# Variants of a minibinder against Arabidopsis ABCG3

The target is ABC transporter G family member 3 (ABCG3) from Arabidopsis thaliana.

Target sequence: IAWKDLTVTMKGKRKYSDKVVKSSNGYAFPGTMTVIMGPAKSGKSTLLRALAGRLPPSAKMYGEVFVNGSKSHMPYGSYGFVERETQLIGSLTVREFLYYSALLQLPGFLFQKRSVVEDAIQAMSLSDYANKLIGGHCYMKGLRSGERRRVSIARELVMRPHILFIDEPLYHLDSVSALLMMVTLKKLASMGCTLVFTIYQSSTEVFGLFDRICLLSNGNTLFFGETLACLQHFSNAGFPCPI

Starting binder: SPEEALEDLRELARKIFRLTHELFRALLLAAQGDPEEALRKIEDLERKIEELEDEIGKYSPLGAKSLREEVEKLREWIEYIRKLIEELLRE

Here is the predicted structure of the unmutated complex.
Amino acid sequence: IAWKDLTVTMKGKRKYSDKVVKSSNGYAFPGTMTVIMGPAKSGKSTLLRALAGRLPPSAKMYGEVFVNGSKSHMPYGSYGFVERETQLIGSLTVREFLYYSALLQLPGFLFQKRSVVEDAIQAMSLSDYANKLIGGHCYMKGLRSGERRRVSIARELVMRPHILFIDEPLYHLDSVSALLMMVTLKKLASMGCTLVFTIYQSSTEVFGLFDRICLLSNGNTLFFGETLACLQHFSNAGFPCPI
Amino acid sequence: SPEEALEDLRELARKIFRLTHELFRALLLAAQGDPEEALRKIEDLERKIEELEDEIGKYSPLGAKSLREEVEKLREWIEYIRKLIEELLRE
């Protein structure tokens, strides 16, 4: 996927339109992790949604998005989109939740593939949790935040997407859980899934796992390129990388 | 006793879990080709939820808040799945 001169305006808070993303350019290669980094209100979630074709009705997109060289938005079913906060069903086990989620996402209730659910469990390192209740409510302890986040992603994997967009995969995770998440996503990407996700901050260890970085501030792309080039760019200017 | 009250609240939570499983079993029944029977099971489920809400209503709003929230989530799921099955029947 690639984007060129991408601008997004929002019918919003003040009047008719504010530019939330301003002439952004970038790309993500198959099987890689491309990270959109930036502070709150930098436009990172808006850029992610624009690339996924998930902009709200109040938003207008200008510029071009290319998928495999074609000027088109991705069709439904060819990609996954993981929201920042996902509604899990605490009264189900992990396996049950993934199975019923797959059933709900299939046309006409005709498709049942238990192997897809087991593959998603393995891909997200959930094998030890598959028969445990998701929980987290009504006097019942459940999965920790890292495991819950991995279940959220596994739910989208049951559709076997080629591209996976994730809004803040590290949201509310501790440093150990965040590192495990990134290692898991790196492995998922190496198996052929293209990952594009947003992050507001990262540790040095997590940063080293990214293949490519799109650094946003106030809707502007301050840097786009490979992780090593990002470090060299800011080191050459006499400053540490601003993350 | 306080211990008996807490166990009563836990039993109500277990009832919510059982009703949640009944809902998804009804979804599975519809997917297996019997959406009319699935809708009948959902109607029975809605009646059971009304009974459960009455039982929860015997507790103070603060004392049963998490149970009320979970029943509301279950009602949202029921409405969603019922509409989905009804759309299947109209096709």

All structures and binding effects described here come from computation, and none has been measured.

1. The starting binder is the first template, the design on which mutations are made. What happens with H21N and W77V, given that its H21 touches target L92 and hydrogen-bonds to E96, while its W77 rests on target I89 and L104? The pair is predicted to weaken binding, and the template stays. The variant cannot be placed reliably on the target. Shorter side chains may fall short of their partners, but neither mutation can be blamed alone.

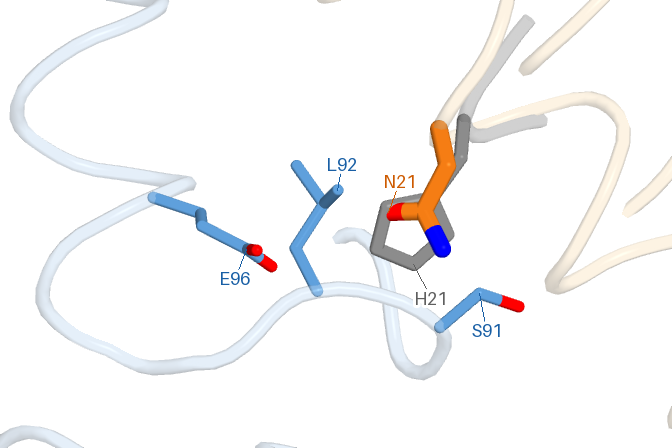
H21N near target S91, L92 and E96, with the old side chain gray, the new one orange and target residues blue. Throughout, dashed lines are the polar contacts of just the one model drawn; the discussion ignores those that don't recur across predictions.

2. What if binder H21 instead becomes glutamine (H21Q), while S66F replaces a serine that only grazes target C138 and Y139? Predicted affinity is about the same, so neither mutation is kept. Binder Q21 trades target L92 and E96 for a hydrogen bond to the S91 backbone, and binder F66 lies against target H137 and Y139. Gains may be offset by losses elsewhere, as binder L9 and L67 leave target Y139.

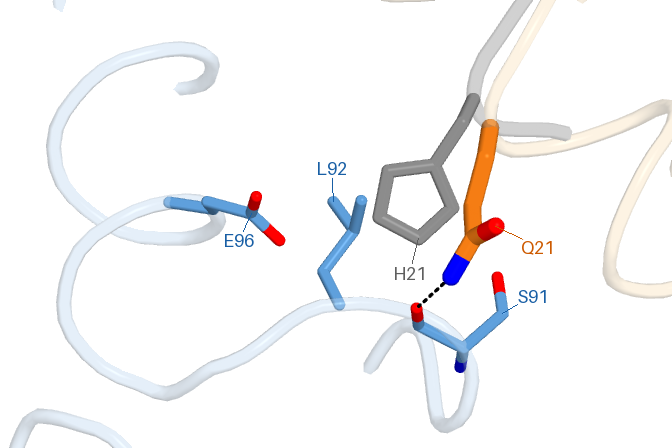
H21Q with target S91, L92 and E96.

3. Binder F17 sits against target S91 and M140, and binder E70 hydrogen-bonds to target H137 and touches C138. How do F17T and E70S fare? They are predicted to impair binding and are dropped. No dependable structure emerges. Both side chains shrink, so lost nonpolar surface at 17 and lost reach at 70 are each plausible causes.

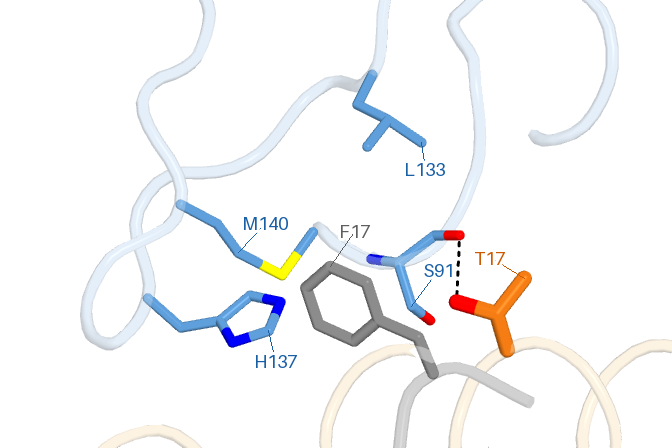
F17T with target S91, L133, H137 and M140.

4. What follows from H21R, at the histidine bonded to target E96, together with G63R, at a glycine scarcely in contact with target Y139? Predicted affinity increases, and this variant becomes the template. Binder R21 forms a salt bridge with target E96, while R63 in the binder makes a backbone hydrogen bond with target Y139. A long, positive side chain suits an acidic partner, although either mutation could supply the gain.

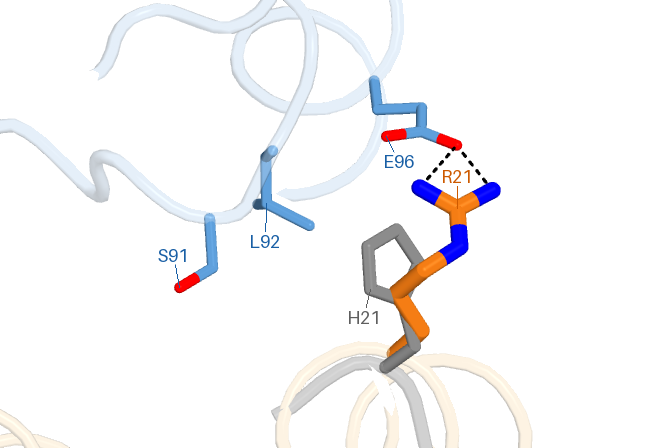
H21R with target S91, L92 and E96.

5. Binder F17 now contacts target S91, L133 and M140, and binder F24 nestles among target I89, L92 and Y100. What is the effect of F17K with F24T? The variant is a far poorer predicted binder and is set aside. Its placement is uncertain, but exchanging two aromatic rings for a charged and a small polar side chain probably leaves these largely hydrophobic patches poorly covered.

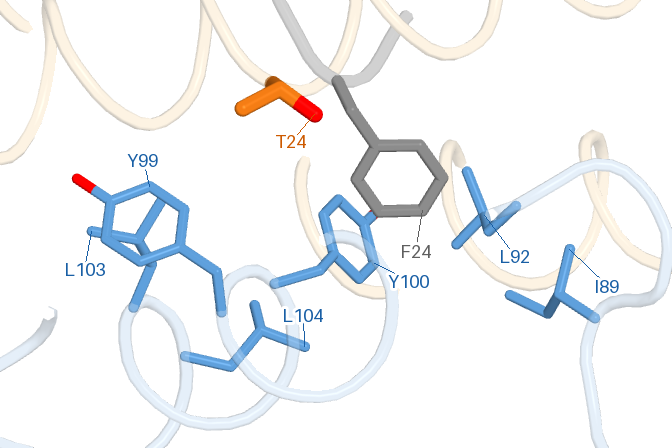
F24T with target I89, L92, Y99, Y100, L103 and L104.

6. How does the template respond to R21H and E70D, where its R21 pairs with target E96 and its E70 now only brushes target H137? Predicted affinity decreases sharply, so R21 and E70 remain. There is no trustworthy model of the contacts. Losing the salt bridge is a reasonable suspect, but the starting binder accommodates H21, so the shorter acid at 70 may also matter.

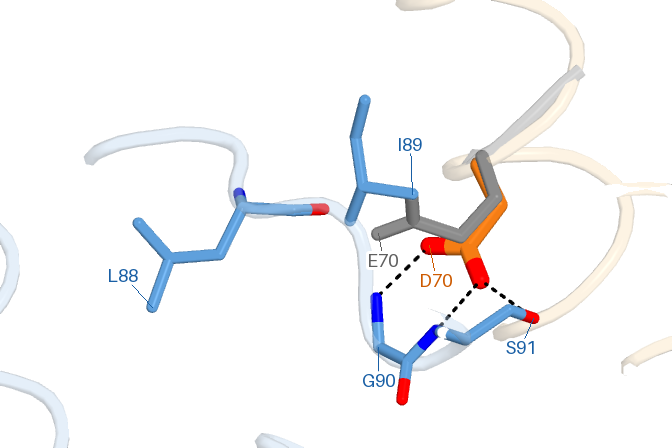
E70D with target L88, I89, G90 and S91, the template superimposed on the variant's pose.

7. Binder A13 lies just within reach of target Y139 and M140, and binder L88 leans on target F109. What do A13M and L88N do? Predicted binding is essentially unchanged, and the template is retained. Binder M13 settles against target Y139, and binder N88 still meets target F109. Binder E70 regains its hydrogen bond to target H137, while binder L27 and A31 lose target L103, so the changes may cancel.

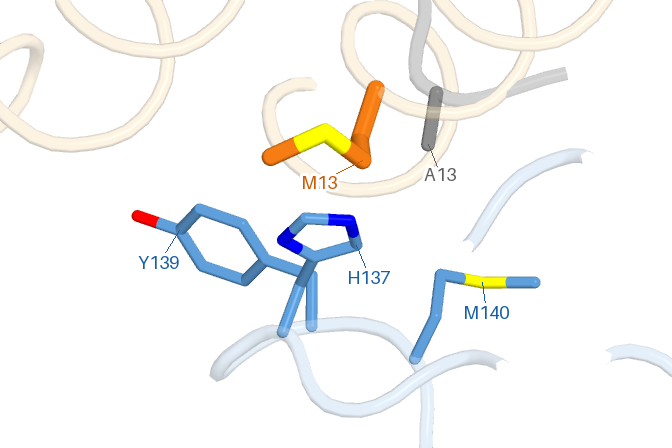
A13M with target H137, Y139 and M140.

8. What comes of F17I, at the ring touching target S91, L133 and M140, combined with A31K, at an alanine touching target L103 and F109? The combination is predicted to strengthen binding and becomes the template. Binder I17 keeps the ring's partners, and binder K31 keeps target L103. Binder I16, T20 and S66 gain target M140, L92 and H137, respectively, though positions 31 and 88 lose target F109. A smaller but still hydrophobic residue at 17 may let the first helix settle closer, but its effect cannot be separated from that of K31.

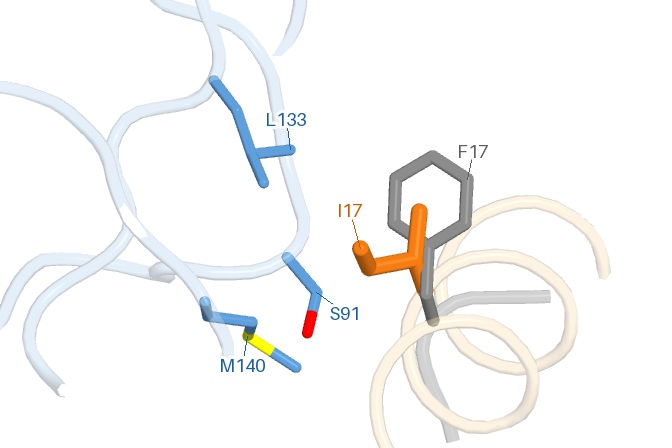
F17I with target S91, L133 and M140.

9. With binder S66 against target H137 and binder Y80 at the fringe of target L104, what do S66M and Y80F bring? The variant is expected to be a weaker binder and is not carried forward. Binder M66 adds target Y139, and binder F80 closes on target L104. Meanwhile, binder I16 loses target M140 and binder I17 loses target L133, which may cost more than the new packing returns.

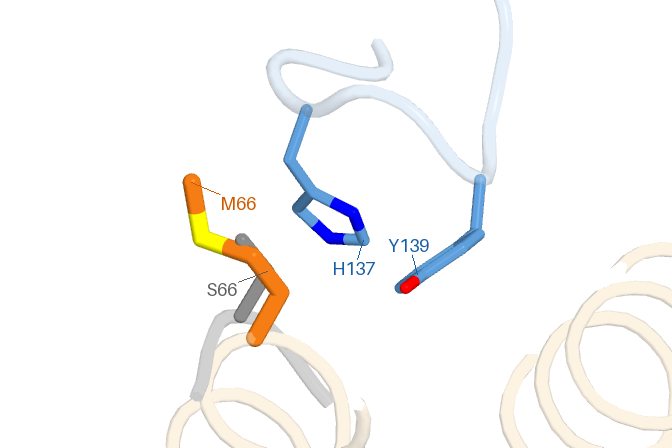
S66M with target H137 and Y139.

10. What about two tyrosines, F24Y at the ring among target I89, L92 and Y100, and S66Y at the serine beside target H137? Predicted affinity decreases, leaving the template as it is. Binder Y24 hydrogen-bonds to the target backbone at E96 and Y100 but leaves I89 and L92, while binder Y66 covers target H137 and C138. The added hydroxyl at 24 may draw the ring out of its hydrophobic seat.

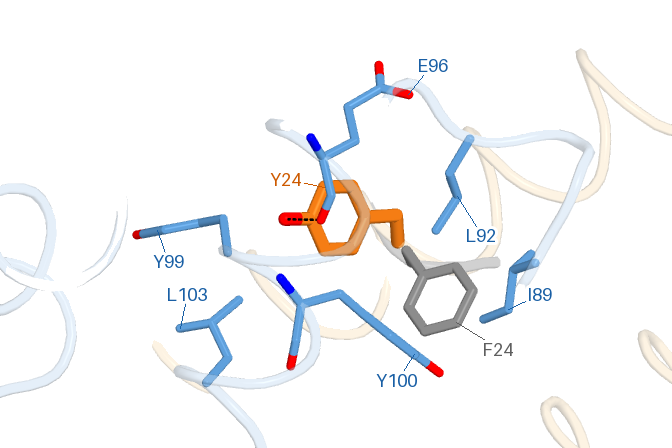
F24Y with target I89, L92, E96, Y99, Y100 and L103.

11. Suppose S66Y, at the same serine beside target H137, comes instead with R10Q, at an arginine lying on target Y139. What then? This pair is predicted to improve binding and becomes the template. Binder Y66 again covers target H137 and C138, binder E70 hydrogen-bonds to target H137, and binder Q10 hardly reaches target Y139. Broader packing by Y66 is a plausible benefit, which would point to F24Y as the liability in variant 10, though R10Q may contribute here.

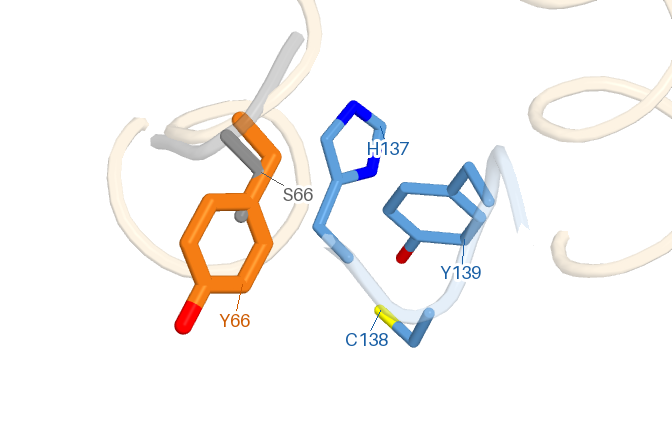
S66Y with target H137, C138 and Y139.

12. Binder L9 rests on target Y139, and binder F24 still sits among target I89, L92 and Y100. How do L9W and F24M compare with the template? They give a poorer predicted binder and are discarded. The binder shifts, its W9 meeting target M140 and hydrogen-bonding to the C138 backbone. Binder M24 keeps target L92 and Y100 but lacks I89, and binder A13 and I16 lose target M140. The bulky tryptophan may displace the helix, or the flexible methionine may anchor it less well.

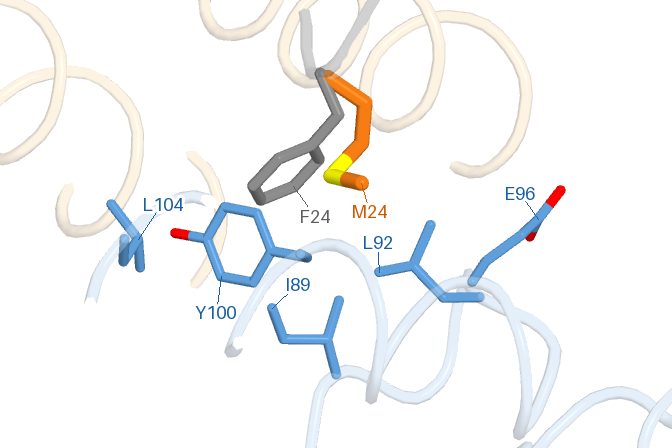
F24M with target I89, L92, E96, Y100 and L104.

13. What results from Q10M, at a glutamine that skims target Y139, and Y66H, at the ring over target H137 and C138? Predicted affinity holds roughly level, and the template stands. Binder M10 engages target Y139, while binder H66 keeps only target H137. Binder K31 also moves from target L103 to F109 and F111. These look like exchanges of similar worth.

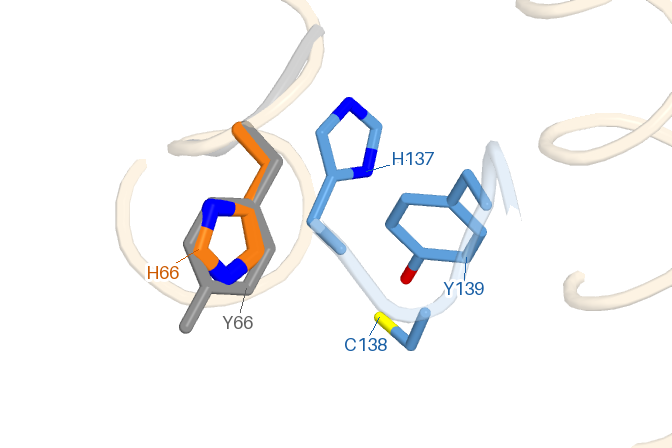
Y66H with target H137, C138 and Y139.

14. Target Y139 is touched lightly by binder Q10 and more fully by binder L67. What happens with Q10Y and L67H? They are predicted to weaken binding, and neither is kept. Both new rings meet target Y139, as does binder Y66, but binder L6 loses it, and binder A13 and I16 lose target M140. Crowding around Y139 may disturb the first helix, or histidine may be too polar to stand in for leucine.

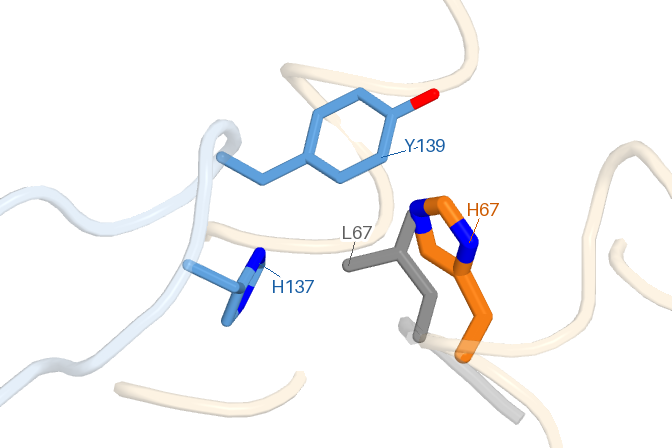
L67H with target H137 and Y139.

The best design is variant 11, which carries R10Q, F17I, H21R, A31K, G63R and S66Y. It is expected to be a much stronger binder than the start, with moderate confidence in its modelled interface.

Final binder: SPEEALEDLQELARKIIRLTRELFRALLLAKQGDPEEALRKIEDLERKIEELEDEIGKYSPLRAKYLREEVEKLREWIEYIRKLIEELLRE

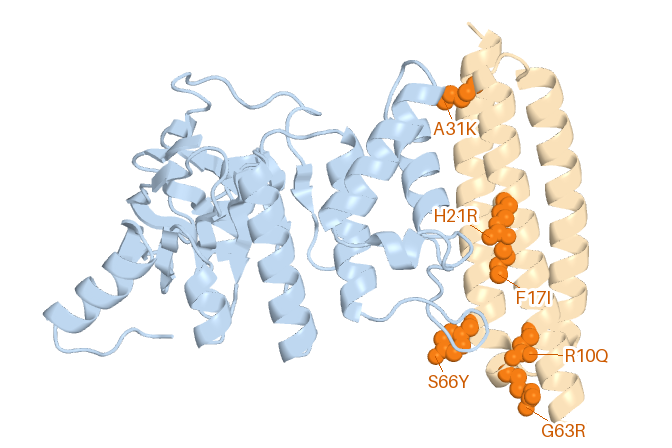
The final complex, with the target pale blue, the binder pale orange and side chains that differ from the start as orange spheres.

The predictions favor a binder that lays its first and third helices across a largely hydrophobic surface, though paired mutations make each positional preference an inference. They favor phenylalanine at binder 24 against target I89, L92 and Y100, and a hydrophobic residue such as isoleucine at binder 17 against target S91, L133 and M140. Binder W77 covers target I89 and L104, while binder L27, L28 and K31 gather at target L103. At binder 21, arginine offers the length and charge to pair with target E96.

Along the target loop from H137 to M140, the favored binder has tyrosine at 66 and glutamate at 70 facing target H137. Its aliphatic L6, L9, A13 and L67 surround target Y139, and its R63 adds a backbone hydrogen bond there. The predictions disfavor variants with polar residues at binder 17, replacements for F24, shorter side chains at 70 or 77, or rings in place of L9 or L67. Extra contacts alone do not ensure higher predicted affinity, particularly when binder I16 gives up target M140 in the exchange.